Client: How does a nanobody grip a site where greasy side chains lie among charged and polar ones? My target is a DUF4468 domain-containing protein from Antarcticibacterium, possibly just one domain of it.

Target: MKITLLFLLVLTTTSGISQEVYTSHATQHFPSAEVISMDRVITVDDQKITIKSVTNENKVKIQTLQITGKVTNYDNGYSFVEYRCTTRNSRSPSTVIIKKDRPSFITLLQPSLTDHNTLEELKILLDR

Starting nanobody: QVQLQESGGGLVQPGGSLRLSCAASGSISSINSMGWYRQTPGNQRELVATISNRGVTVYADSLKGRFTISRENAENTVYLQMNSLKPEDTAIYYCKYLSLDDDFKPLNYWGQGTQVTVSS

This is the structural model for those sequences.
Amino acid sequence: MKITLLFLLVLTTTSGISQEVYTSHATQHFPSAEVISMDRVITVDDQKITIKSVTNENKVKIQTLQITGKVTNYDNGYSFVEYRCTTRNSRSPSTVIIKKDRPSFITLLQPSLTDHNTLEELKILLDR
Amino acid sequence: QVQLQESGGGLVQPGGSLRLSCAASGSISSINSMGWYRQTPGNQRELVATISNRGVTVYADSLKGRFTISRENAENTVYLQMNSLKPEDTAIYYCKYLSLDDDFKPLNYWGQGTQVTVSS
Repeated sequence: MKITLLFLLVLTTTSGISQEVYTSHATQHFPSAEVISMDRVITVDDQKITIKSVTNENKVKIQTLQITGKVTNYDNGYSFVEYRCTTRNSRSPSTVIIKKDRPSFITLLQPSLTDHNTLEELKILLDR
Repeated sequence: QVQLQESGGGLVQPGGSLRLSCAASGSISSINSMGWYRQTPGNQRELVATISNRGVTVYADSLKGRFTISRENAENTVYLQMNSLKPEDTAIYYCKYLSLDDDFKPLNYWGQGTQVTVSS
């Protein structure tokens, strides 16, 4: 069993590509702080961020954010990575913010689909 | 379209209790948040409590312990049990329903509000 697990991990990694994987069961919407329960898997590699979301009807939605810029910021002794991203559908740029060490949530900032002059802020609450 | 029917407001003496109800009907999503906000004249609506489709709750810090939100998903109904009511709890209480469309865009719906008055 241990050997099989290690073998599968080696087989699933791509040579020369680093990937971080996060799971989530809830997303907080701001400014109201309302929480929606939804299962998500977030993957981050050098080129893109993929957000796989599963609805209660087991319908799968995949959002792919292409990374166009990456900045490491420091705040109160913690390092954060800020990813500037675009989508395939030519919408306004979005921003993903992840604390480098043991993040508890991922922040997604994106333009509102109903009011292009406002930003929607989501905190994707990570499992742990 | 979602319609919200609020009930349970009224006049109560300090220390009393009320139970608010809000039933959602129409195009109900299985992924949603329901809850309560309140508003006094001249102020913005403020969070009271919300509950997700899987029972995850959020409360305003000052109200935790006195107010309890619950829901019955079979009826698409949310309840707010308000205990130990104080005059400062006097407000219009609005039911709110939040869901996502097929593109995961937020859809917000508000009730018409129900008056809660706490006075001796």

Consultant: It has to cover the nonpolar patches while giving polar groups partners. The site is mostly strands, with target E34 next to V35 and I36, and M38 next to D39. Numbering runs sequentially along each chain, without an antibody scheme. Every structure and binding outcome here is a prediction, with no affinity measurement behind it.

Client: What's the binding verdict on L98->E, in the binder's CDR3?

Consultant: Strongly unfavorable: predicted binding is far weaker. Leucine rests against target E34 and I36, whereas the glutamate candidate finds no reliable pose. A negative charge probably suits neither the acid nor the hydrocarbon beside it. The starting design remains the current lead.

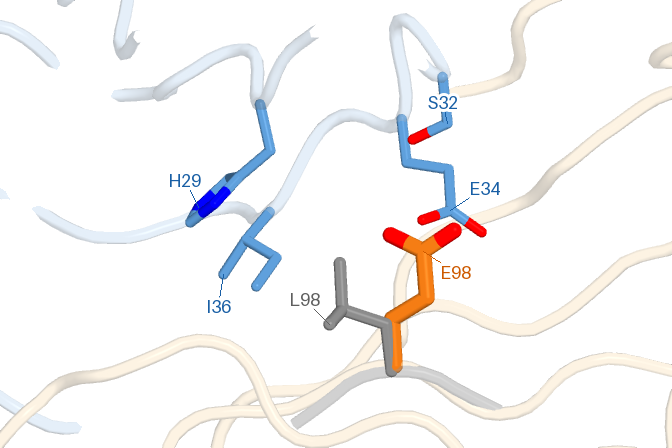
L98->E laid onto the earlier pose near target H29, E34 and I36, with the old side chain gray, the new one orange and target residues blue. Each close-up shows one of several predicted models, with close polar atoms joined by dashes; the discussion ignores those that don't recur across predictions.

Client: Briefly: S30->Y in CDR1 with P106->N in CDR3, and binding?

Consultant: The pair impairs predicted binding. Tyrosine keeps serine's backbone hydrogen bond to target N56 but loses the packing there. Asparagine hydrogen-bonds to target H29, which proline only grazes. The blame can't be assigned to either change, and both are dropped.

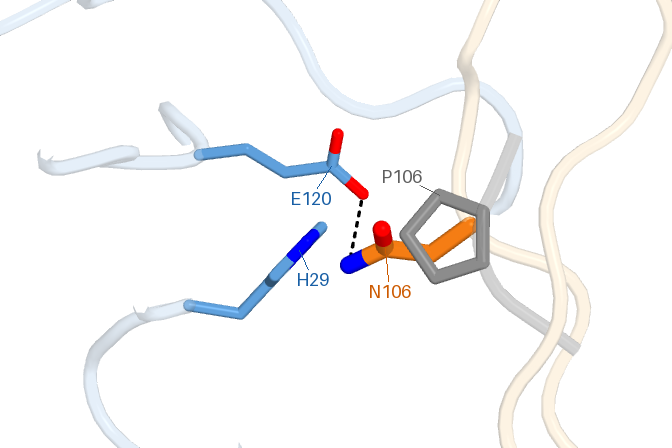
P106->N, with target H29 and E120.

Client: Does S33->T in CDR1 with P106->T exceed, retain or fall short of the current lead's binding?

Consultant: It exceeds it in the predictions. Binder T33 hydrogen-bonds to the backbone of target V35, where serine made only glancing contact, and T106 bonds to target E120. Binder L100 also gains target M38, while binder S52 loses I36. Either new bond could help, and both changes carry forward.

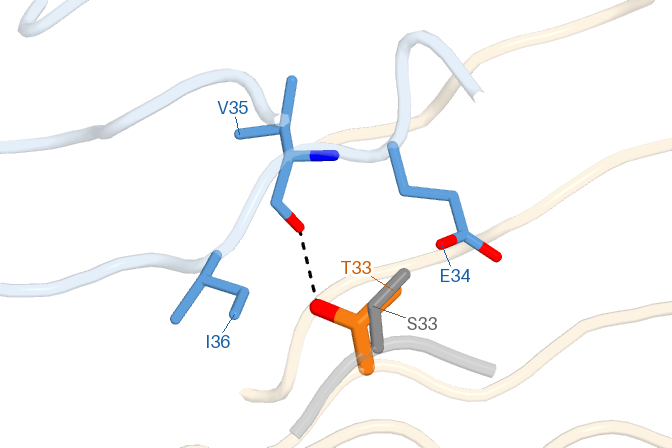
S33->T, with target E34, V35 and I36.

Client: What's the verdict on V56->M in CDR2?

Consultant: Favorable: stronger binding is predicted. Valine touches target V35, and methionine spans both V35 and A26. The longer, flexible side chain seems to cover more nonpolar surface, outweighing a lost contact between binder K105 and target L113. M56 joins the current lead.

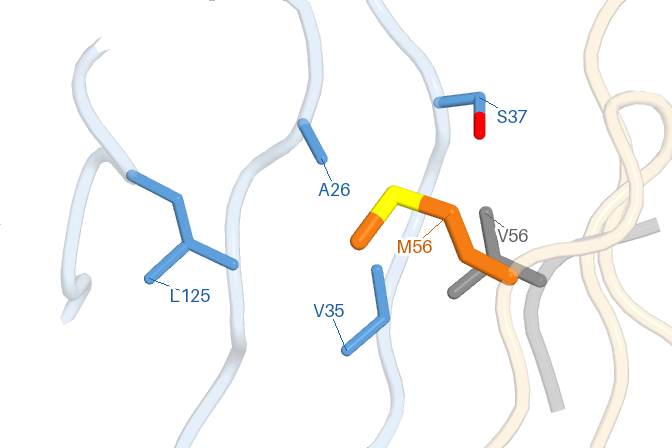
V56->M, with target A26, V35, S37 and L125.

Client: Briefly: T106->Q and binding?

Consultant: It improves predicted binding. In the current lead's model, threonine now just brushes target H29 and shows no bond to E120. Glutamine hydrogen-bonds to H29, plausibly thanks to its longer reach, although binder L100 lets go of target M38. Q106 is kept.

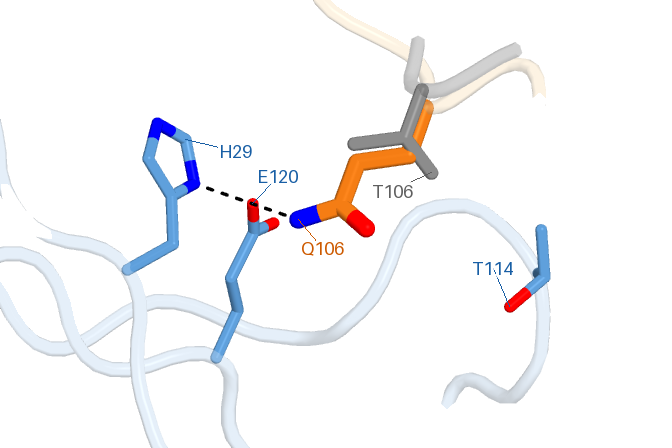
T106->Q, with target H29, T114 and E120.

Client: How does V58->W in CDR2 measure up to the current lead?

Consultant: Its predicted binding falls short. Valine sits against target V35, but tryptophan contacts target A33 instead, and binder F104 loses target S53. The big ring may not fit where the compact valine does, so V58 stays.

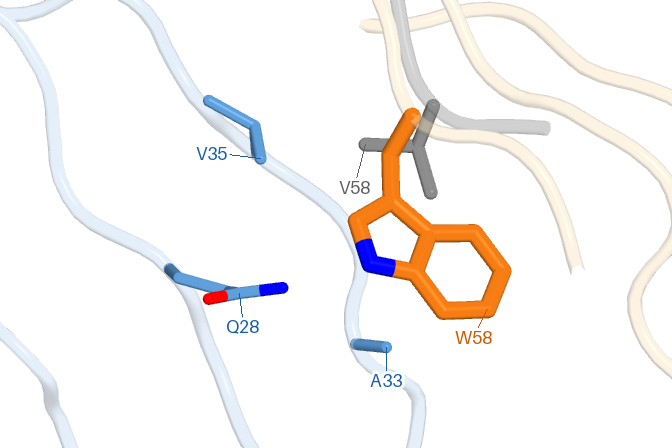
V58->W, with target Q28, A33 and V35.

Client: And the verdict on L100->I in CDR3?

Consultant: Indifferent: no real change in predicted binding. Isoleucine preserves leucine's contact with target I36 and its backbone bond to target N56, and adds M38. Nearby, binder D102 gains a bond to target T55, but D102 and D103 lose their polar links to target K61. Gains and losses appear to cancel, and leucine stays.

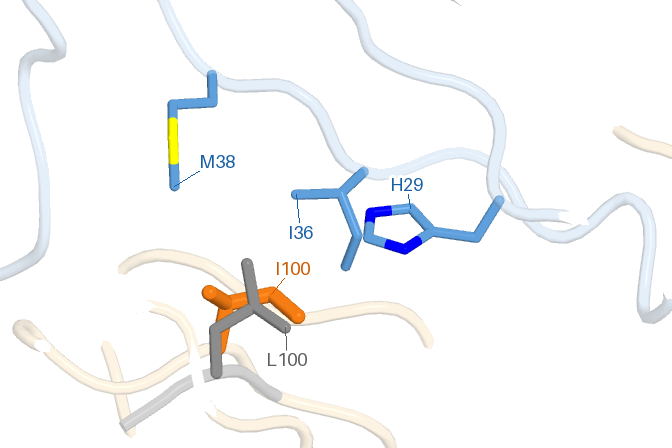
L100->I, with target H29, I36 and M38.

Client: Briefly: L98->Y and binding?

Consultant: The prediction is that it impairs binding. Tyrosine keeps leucine's contacts with target E34 and I36, and adds packing and a hydrogen bond with H29, while binder M56 loses target V35. The contacts don't readily explain the decline, though partly burying a hydroxyl may cost more than its bond repays. We keep leucine.

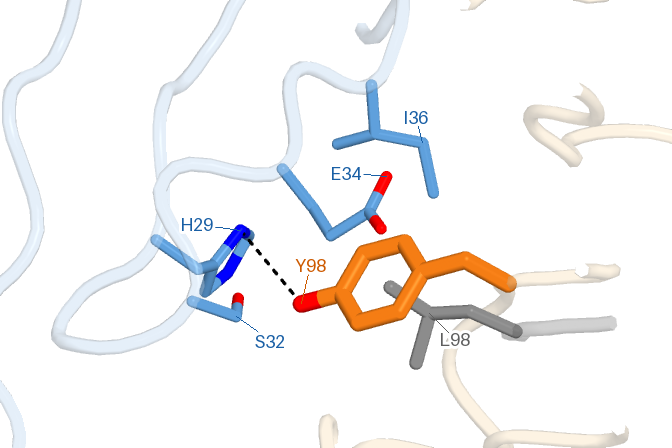
L98->Y, with target H29, S32, E34 and I36.

Client: Does T33->R with S52->T in CDR2 exceed, retain or fall short of the current lead?

Consultant: It is predicted to fall far short. In the current lead, binder T33 bonds to the backbone of target V35, and binder S52 to target S37. This candidate has no dependable pose. Extra bulk may crowd those close contacts, but neither change is isolated, and neither is kept.

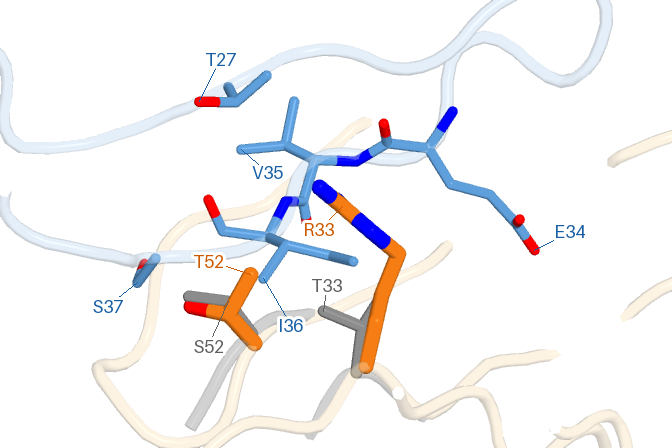
T33->R and S52->T laid onto the earlier pose, with target E34, V35, I36 and S37.

Client: What's the verdict on I31->N in CDR1 with S52->R?

Consultant: Strongly unfavorable, with much weaker binding expected. Binder I31 lies against target M38, T55 and N56, and its backbone bonds to N56. The pair swaps that hydrocarbon for an amide and the small serine for a long cation, and no convincing pose emerges. Either could be responsible, so both are set aside.

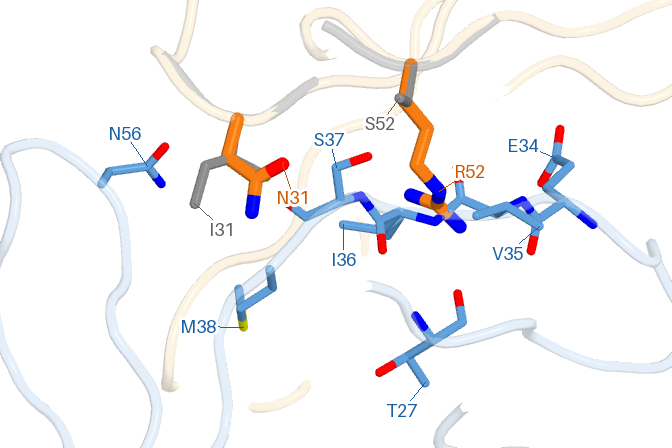
I31->N and S52->R laid onto the earlier pose, with target V35, I36, S37, M38 and N56.

Client: Briefly: S52->R alone, and binding?

Consultant: It severely impairs predicted binding. Serine's hydrogen bond to target S37 gives way to a complex the model cannot place with confidence. Arginine is probably too large here. Since it does such damage alone, the previous pair says little about I31->N. Serine stays.

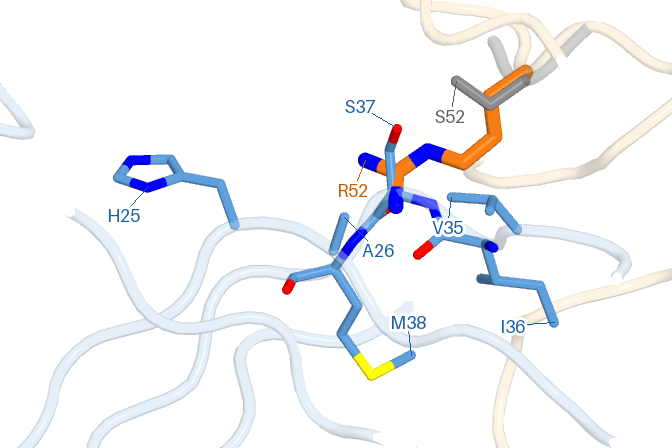
S52->R laid onto the earlier pose, with target V35, I36, S37 and M38.

Client: Where does the reversion T33->S stand against the current lead?

Consultant: It falls short in predicted binding. Both residues bond to the backbone of target V35, so that bond alone can't explain threonine's advantage. A few contacts appear elsewhere, but binder L100 loses its backbone bond to target N56. Threonine's methyl may steady the local fit, and we keep it.

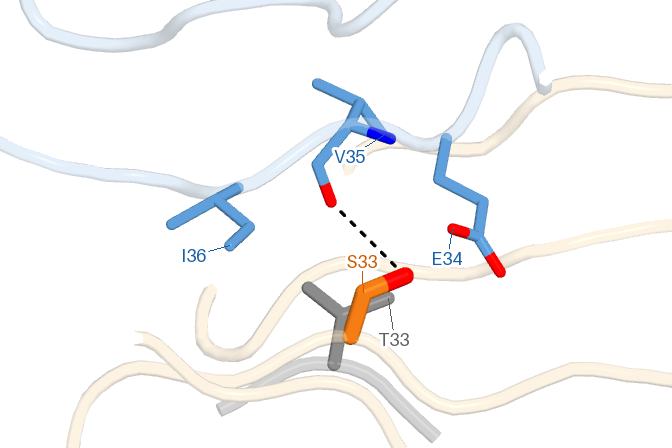
T33->S, with target E34, V35 and I36.

Client: What's the verdict on S99->G in CDR3?

Consultant: Strongly unfavorable: computed binding is far weaker. Neither residue makes lasting contact with the target, yet binder D102 loses its backbone bond to target K61, and F104 loses target Q63. Glycine may loosen the loop that positions them. S99 remains.

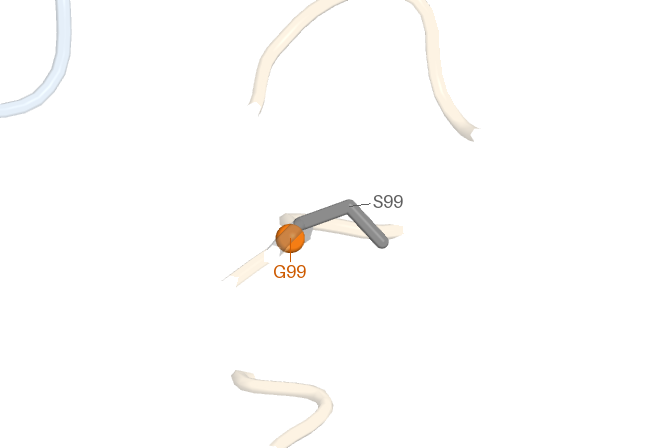
S99->G, with no target residue close enough to be drawn.

Client: Briefly: L98->F and binding?

Consultant: Essentially no predicted effect. Phenylalanine touches target E34 and I36 as leucine does, and adds H29, while binder Q106 switches its bond from H29 to target E120. A ring is tolerated, which suggests that tyrosine's trouble is its hydroxyl. The current lead keeps leucine.

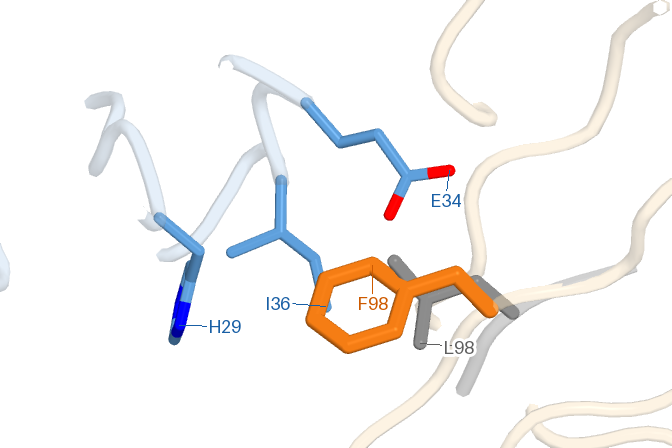
L98->F, with target H29, E34 and I36.

Client: Does I31->Y exceed, retain or fall short of the current lead's binding?

Consultant: It falls far short, by prediction. Isoleucine nestles against target M38, T55 and N56, whereas tyrosine leaves no trustworthy pose. Its ring is probably too bulky for that spot, so I31 stays.

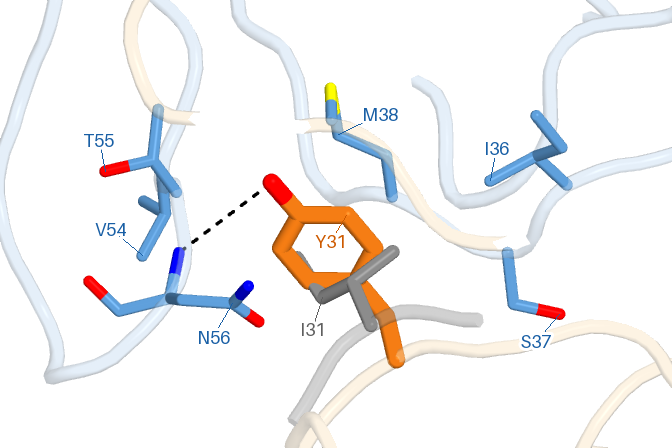
I31->Y, with target I36, M38, T55 and N56.

Client: Which design comes out best overall?

Consultant: The one carrying S33->T, V56->M and P106->Q relative to the start. It is predicted to bind far better than the starting nanobody, with a confidently modelled interface.

Final nanobody: QVQLQESGGGLVQPGGSLRLSCAASGSISSINTMGWYRQTPGNQRELVATISNRGMTVYADSLKGRFTISRENAENTVYLQMNSLKPEDTAIYYCKYLSLDDDFKQLNYWGQGTQVTVSS

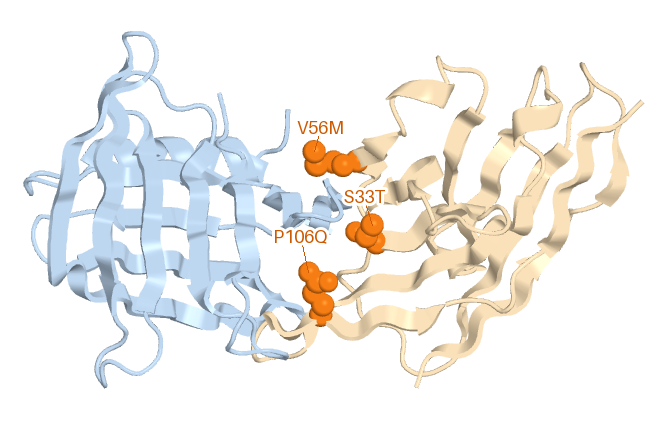
The whole final complex, with the target pale blue, the binder pale orange and side chains that differ from the start as orange spheres.

Client: So what does this target want from a binder?

Consultant: The predictions favor fitted nonpolar side chains over the target's V35, I36 and M38. On the binder, that means isoleucine at 31, methionine at 56, valine at 58, leucine or phenylalanine at 98, and leucine or isoleucine at 100. Binder F104 covers a broad patch from target M38 to Q63, though it is never varied.

Among the binder's polar residues, they favor threonine at 33 against the target backbone, serine at 52 facing target S37, and glutamine at 106 reaching target H29. The modelled charge pairs, also untested, join binder K96 to target E34, R54 to D39, D102 to K59 and D103 to K61.

They disfavor bulky replacements at binder positions 31, 52 and 58, an acid or a phenol at 98, and glycine at 99, where even a residue without steady target contact appears to support the binding loop.